# Side-chain swaps in a nanobody against a DinB-like protein

The target is a DinB-like domain-containing protein from Ktedonobacter.

Target sequence: MFDTTRKEYLLSLIQSEHARLEALLQPLSQQQMLQSGVAGSWSIKDILAHLTWWEQAMISEIVHGIELDPGLQGEPWSTERANALTVEAKRSTPLAAILSEFTNSYSQIVNMLESLEEKDLASAELFEHLANNTGRHYAEHRQMIESWLSL

Starting nanobody, numbered sequentially rather than by an antibody scheme: QVQLQESGGGLVQAGGSLRLSCAASERTLSILAVGWFRQAPGREREFLAQIYWKSGSTYYAESVKDRTTISRDNAKNTVYLEMNNLNADDTGIYFCAARYFGRRPTVDGFSYWGQGTQVTVSS

Folding the sequences together gives this model.
Amino acid sequence: MFDTTRKEYLLSLIQSEHARLEALLQPLSQQQMLQSGVAGSWSIKDILAHLTWWEQAMISEIVHGIELDPGLQGEPWSTERANALTVEAKRSTPLAAILSEFTNSYSQIVNMLESLEEKDLASAELFEHLANNTGRHYAEHRQMIESWLSL
Amino acid sequence: QVQLQESGGGLVQAGGSLRLSCAASERTLSILAVGWFRQAPGREREFLAQIYWKSGSTYYAESVKDRTTISRDNAKNTVYLEMNNLNADDTGIYFCAARYFGRRPTVDGFSYWGQGTQVTVSS
């Protein structure tokens, strides 16, 4: 009765870290959201596109069994290269659209996770894949943004 | 964890065909793809083909794509490899392997391997 299910743990992690990230961003101006240099050369807008891409790649694998191409087009896999290509592909997308995509992606993840069974989440591979591409990923970038804001 | 068991190996005449089976102990949501590899004596493991578990999409190594077919039977949790027009260079141990979600499509990305089945091509 005191044990948390794996689904409950993941939902709590995802929802709490998402809420923390949104609260951090809520008071920021559009200029602050677009300013480069928050994580390497990335702006907060770039970070949100990056988070969204990895979430959508995860959903595609789990829901559709399809591995998204980050734009490597036959190049050997490099996570650094994949991150650069996927962020660059969204560079001209307006901030409002990036924010909408981030919100929609979060909603899709919550819906998908609610539909998973505990027997599936007993797989360490699936559990870690979900955690690493959602709540832990939010926390990682939230901490970078906090550092940039001198918080 | 999935356990994989290959079968269908053995002695095959040059010009002949092989049909290998890879039976999975269970179907899990975690498996993205099942691949076939081979290892000739003294050489590194060579990727041959993979099939995406849920979608059924396939991908083949360029060197064998013209004579190789990978397929699946979801009811039996089994993946098949067929290869035609065999020659001596096709001799080796054939492995199936599972790639879980988030893993790269490289040898290192395949985390769970069968024990392998020997295929020997006689001249």

Every structure and every effect of a swap described here is a computer prediction, not a measurement.

## Step 1: F101G

Q: The binder's F101, in CDR3, packs against target E61, I62, L126 and H129. If we introduce F101G, does predicted binding go down?

A: Yes, it drops sharply, and no reliable complex emerges. Glycine removes the ring that probably anchors the loop in this partly hydrophobic patch. The starting design remains the parent sequence, the best so far and the basis for the next swap.

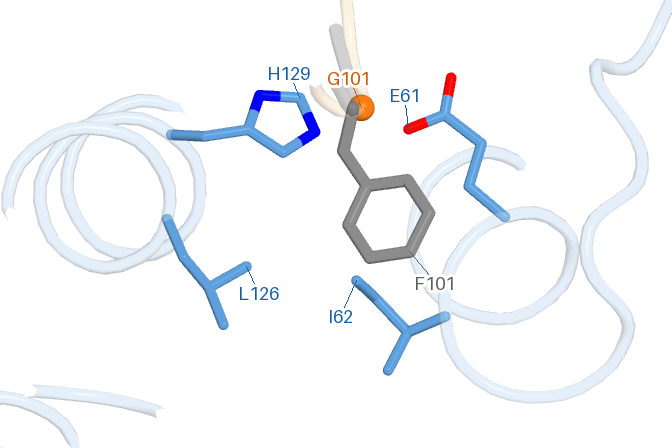
F101G beside target E61, I62, L126 and H129, with the old side chain gray, the new one orange and target residues blue. Dashes in these pictures mark polar contacts in a single prediction; the discussion ignores those that don't recur across predictions.

## Step 2: R104W

Q: R104, in the binder's CDR3, rests against target W77. Does R104W damage modelled binding?

A: It does, severely, leaving the pose uncertain. Arginine's long reach and flat, charged tip may suit W77 and the acidic surface better than a bulky, neutral ring. The swap is dropped.

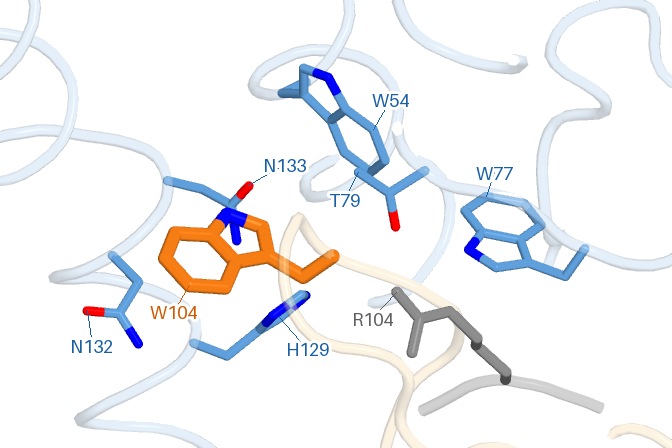
R104W overlaid on the parent's pose, near target W77, T79 and H129.

## Step 3: Y112D

Q: The binder's Y112, in CDR3, only grazes target E125. Would you expect Y112D to help engagement?

A: No, predicted engagement seems unaffected. D112 makes no lasting target contact, and binder K54 loses its packing on target H64. The tyrosine apparently contributes little here, but with no gain the parent sequence stands.

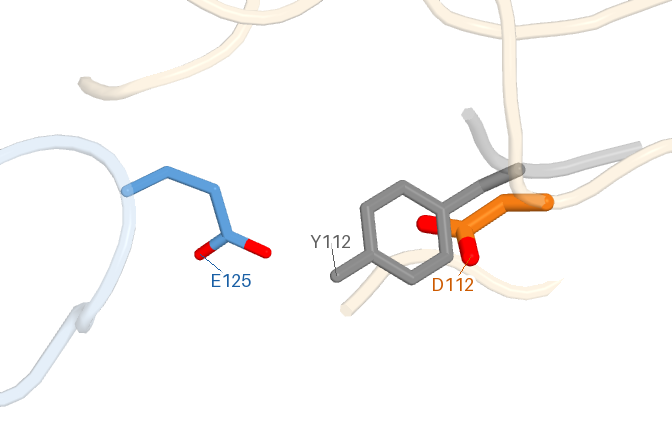
Y112D beside target E125.

## Step 4: L32N

Q: L32, in the binder's CDR1, lies against target E61, G65 and E67. What happens to predicted binding with L32N?

A: It gets much weaker, with no dependable pose. Shorter, polar asparagine probably cannot reproduce leucine's close fit. L32 stays.

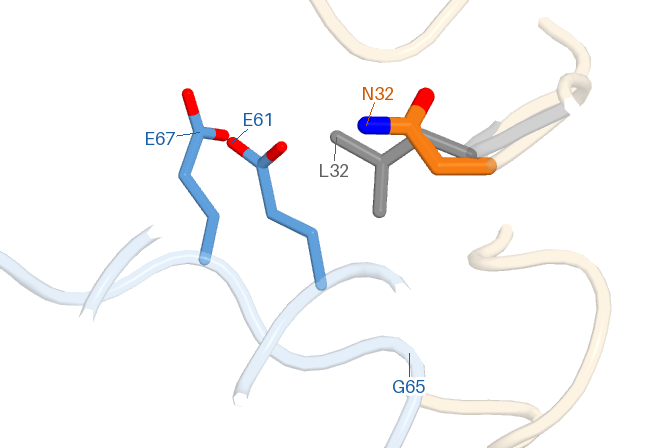
L32N overlaid on the parent's pose, with target E61, G65 and E67.

## Step 5: L29M and G102A

Q: Binder L29, in CDR1, touches target D120 and L126, while the backbone of G102, in CDR3, hydrogen-bonds to target E61. If we introduce L29M and G102A, does computed binding go down?

A: Yes, steeply, and the binder cannot be placed with confidence. Methionine may fit poorly, or alanine's methyl group may disturb the backbone bond, but the pair cannot separate these causes. Neither is kept.

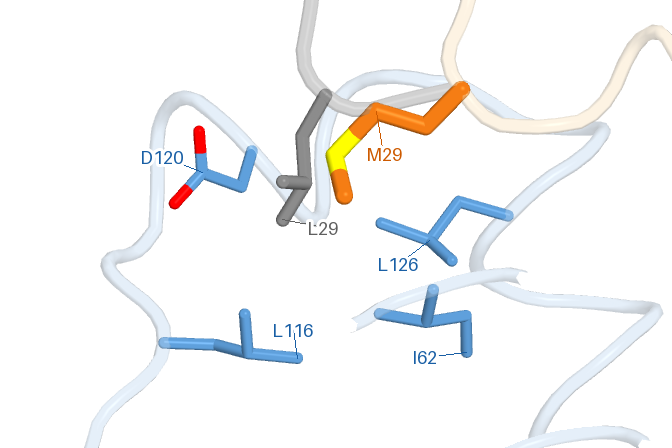
L29M with target I62, L116, D120 and L126.

## Step 6: G102L

Q: Binder G102 meets target E61 through its backbone. Does G102L alone damage predicted binding?

A: It does, badly, and no convincing complex forms. The loop probably needs glycine's small size or backbone freedom to approach E61, which could also explain step 5. G102 stays.

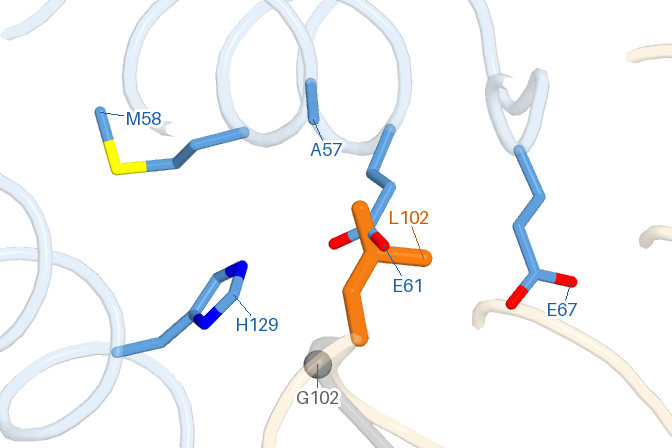
G102L overlaid on the parent's pose, near target M58, E61 and H129.

## Step 7: Y52E

Q: Y52, in the binder's CDR2, packs against target E67 and hydrogen-bonds to it. Would you expect Y52E to help engagement?

A: No, it should greatly hinder it, and the modelled pose becomes unreliable. Glutamate removes the ring and its hydrogen-bond donor, and its negative charge probably repels E67. The swap is rejected.

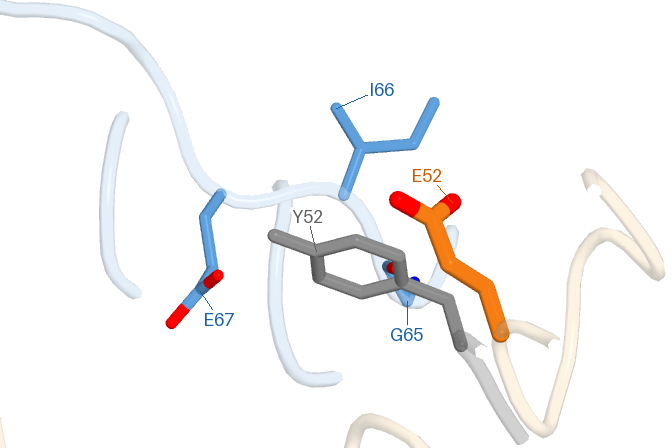
Y52E beside target G65, I66 and E67.

## Step 8: G102A and R104K

Q: In the binder's CDR3, G102 bonds to target E61 and R104 leans on target W77. What happens to computed binding with G102A and R104K?

A: It weakens greatly, with no trustworthy pose. Lysine keeps the charge but lacks arginine's flat tip. Losing the glycine might be enough by itself, so lysine's effect is unknown. The parent sequence is unchanged.

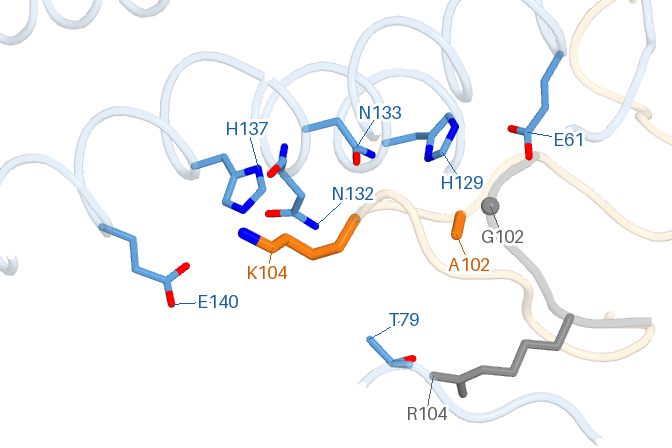
R104K and G102A overlaid on the parent's pose, near target E61, T79 and H129.

## Step 9: L32I

Q: Binder L32 sits against target E61, G65 and E67. If we introduce its isomer with L32I, does predicted binding go down?

A: Yes, it falls a long way, and the placement is uncertain. Isoleucine is similarly hydrophobic but branches nearer the backbone. Together with L32N, this suggests that the site needs leucine's particular shape, so L32 remains.

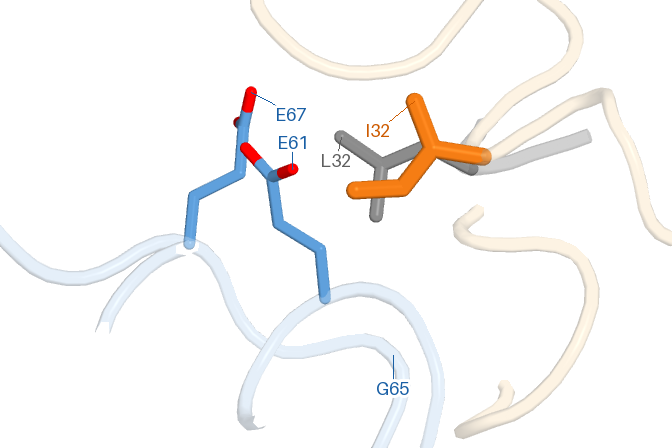
L32I beside target E61, G65 and E67.

## Step 10: K54V

Q: K54, in the binder's CDR2, hydrogen-bonds to the backbone of target I62 and V63 and packs against V63 and H64. Does K54V damage modelled binding?

A: It does, heavily, and no credible pose appears. Lysine's amine probably caps exposed carbonyls at the end of a target helix, which short, nonpolar valine cannot do. K54 is retained.

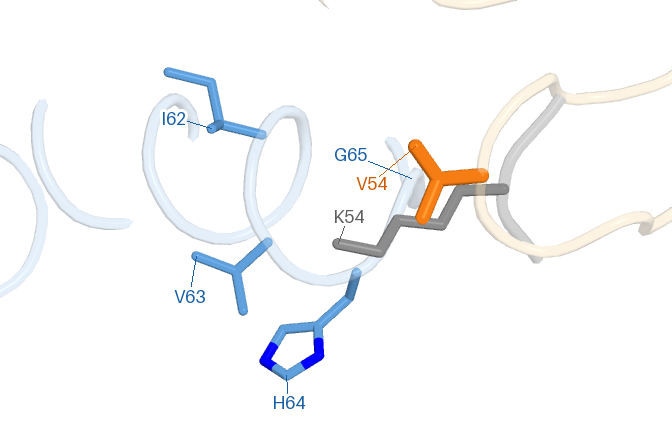
K54V with target I62, V63, H64 and G65.

## Step 11: Y100E and R104T

Q: In the binder's CDR3, Y100 packs against target E125 and R104 against target W77. Would you expect Y100E with R104T to help engagement?

A: No, engagement is predicted to be far poorer, with no settled pose. Glutamate may repel E125, and threonine may fall short of W77. Either could be responsible, and both are discarded.

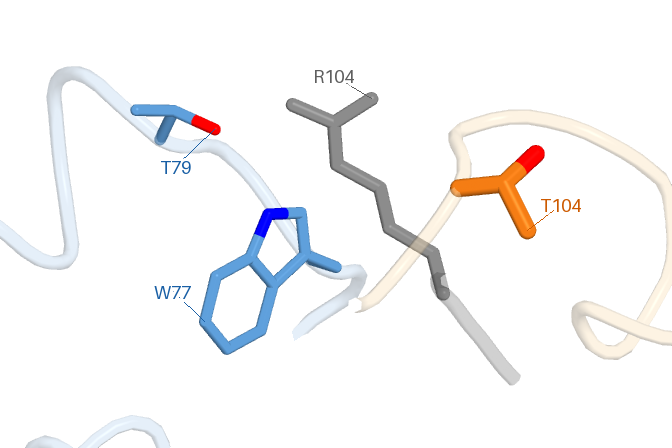
R104T near target W77 and T79.

## Step 12: L29A and S30G

Q: In the binder's CDR1, L29 contacts target D120 and L126, and S30 hydrogen-bonds to target S123. What happens to predicted binding with L29A and S30G?

A: It improves. A29 still packs against D120, and its backbone now hydrogen-bonds to S123, while G30 just brushes L126. Smaller residues may let the loop settle closer, though neither swap can be credited alone. Both enter the parent sequence.

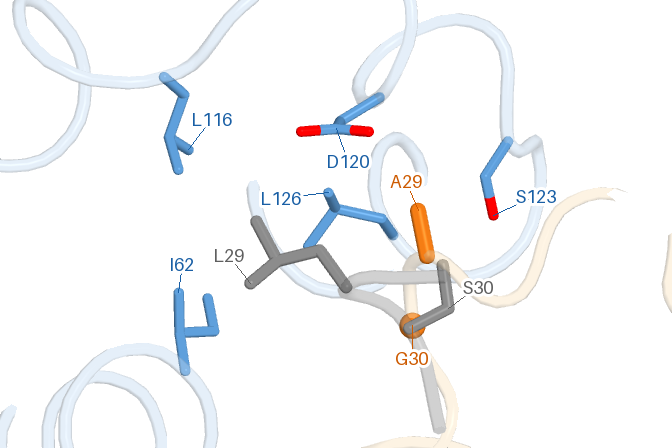
L29A and S30G near target D120, S123 and L126.

## Step 13: S55N

Q: In the current parent sequence, CDR2 residue S55 only skims target H64 and G65. If we introduce S55N, does computed binding go down?

A: No, it goes up. N55 lightly touches the same residues plus target I66, and binder L32 now packs against I66 too. The gain may come from a snugger fit along this target loop. S55N is carried forward.

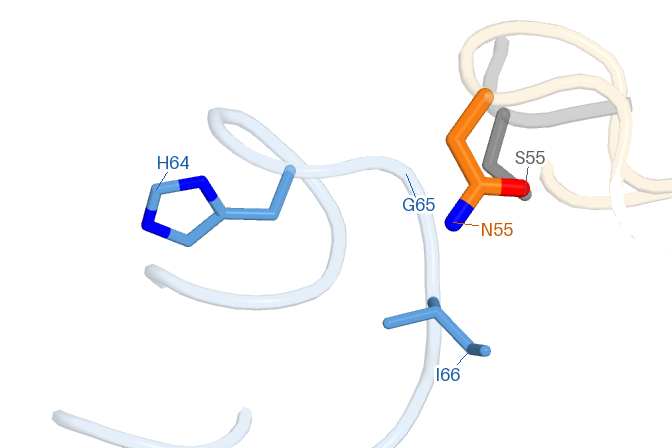
S55N beside target H64, G65 and I66.

## Step 14: G102E and Y112T

Q: In the binder's CDR3, G102 keeps its backbone bond to target E61, and Y112 has marginal contact with target E125. Do G102E and Y112T damage predicted binding?

A: They do, markedly, leaving no reliable complex. G102E is the likelier cause, since it adds bulk and negative charge beside E61 and position 112 tolerated an earlier swap, but the pair does not prove it. Neither is kept.

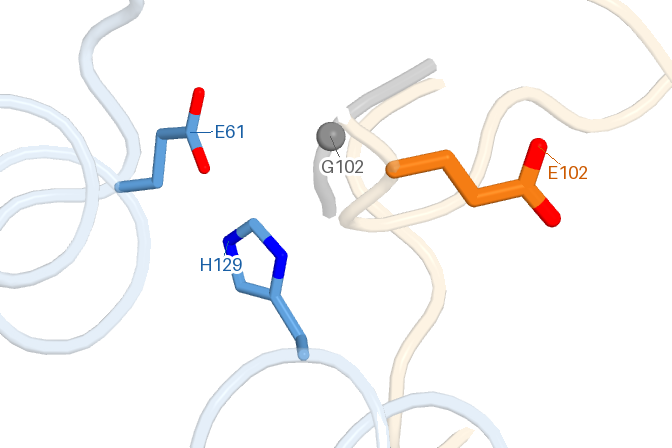
G102E with target E61 and H129.

## Step 15: Y100N and P105Y

Q: In the binder's CDR3, Y100 lies against target E125 and P105 grazes target E67. Would you expect Y100N with P105Y to help engagement?

A: No, modelled engagement is much worse. N100 still packs against E125, but Y105 finds no stable partner. Binder A29 also loses its bond to target S123, and binder L32 its packing on target I66. Removing P105 may reshape CDR3 and shift the binder, though neither swap is isolated. The parent sequence stands.

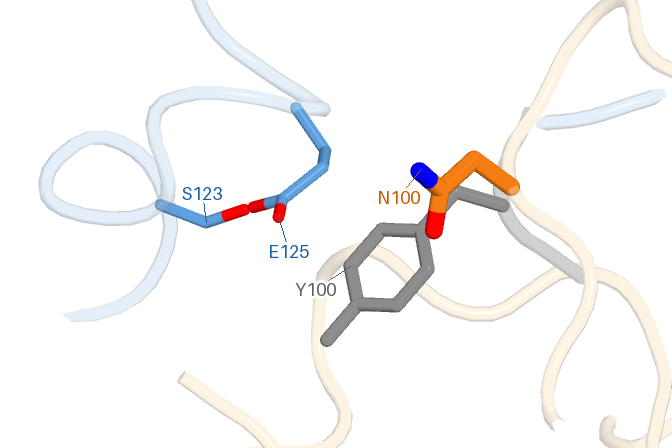
Y100N near target S123 and E125.

## Step 16: Y100P

Q: Binder Y100 packs against target E125. What happens to predicted binding with Y100P alone?

A: It improves. P100 also packs against E125, so the aromatic ring is dispensable. That contact does not explain the gain, but proline may stiffen CDR3 in a shape that presents F101 and G102 well. The swap is kept.

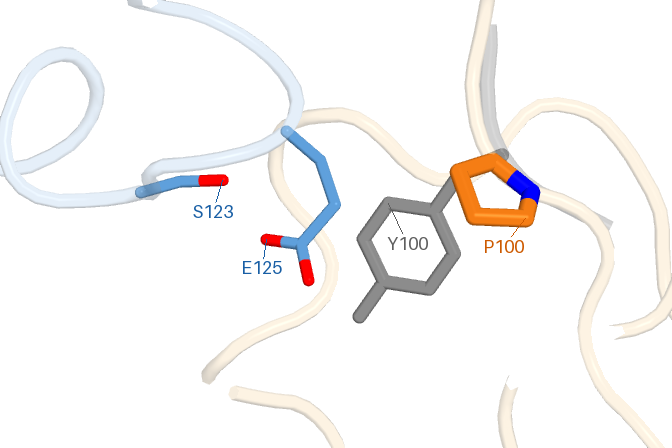
Y100P near target S123 and E125.

## The final design

The best design carries L29A, S30G, S55N and Y100P. It has a confidently modelled interface and is predicted to bind far better than the starting nanobody.

Final sequence: QVQLQESGGGLVQAGGSLRLSCAASERTAGILAVGWFRQAPGREREFLAQIYWKNGSTYYAESVKDRTTISRDNAKNTVYLEMNNLNADDTGIYFCAARPFGRRPTVDGFSYWGQGTQVTVSS

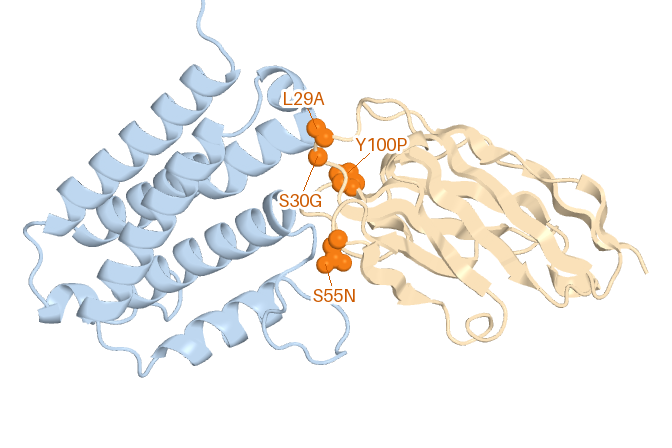
The final complex, with the target pale blue, the binder pale orange and side chains that differ from the start as orange spheres.

## What this target wants from a binder

In CDR3, the predictions favor an aromatic F101 against target E61, I62, L126 and H129, followed by G102, whose backbone bonds to E61. Arginine suits position 104, which in the final model packs against target W77 and forms a salt bridge with E61. Proline at 100 is preferred to tyrosine. Binder Y112 ends up hydrogen-bonded to target E125, although it seemed to matter little earlier.

Along the target loop from G65 to E67, the models favor leucine at binder position 32, tyrosine at 52 and asparagine at 55, with K54 reaching the backbone of target I62 and V63. Binder R99, never swapped, forms a salt bridge with target E67. Near target D120 and S123, the small pair A29 and G30 is favored.

The predictions argue against stripping the ring from binder position 101, adding a side chain at 102, putting acidic residues beside the target's glutamates, or giving up the long, positive side chains at 54 and 104. At position 32, even a conservative swap is disfavored.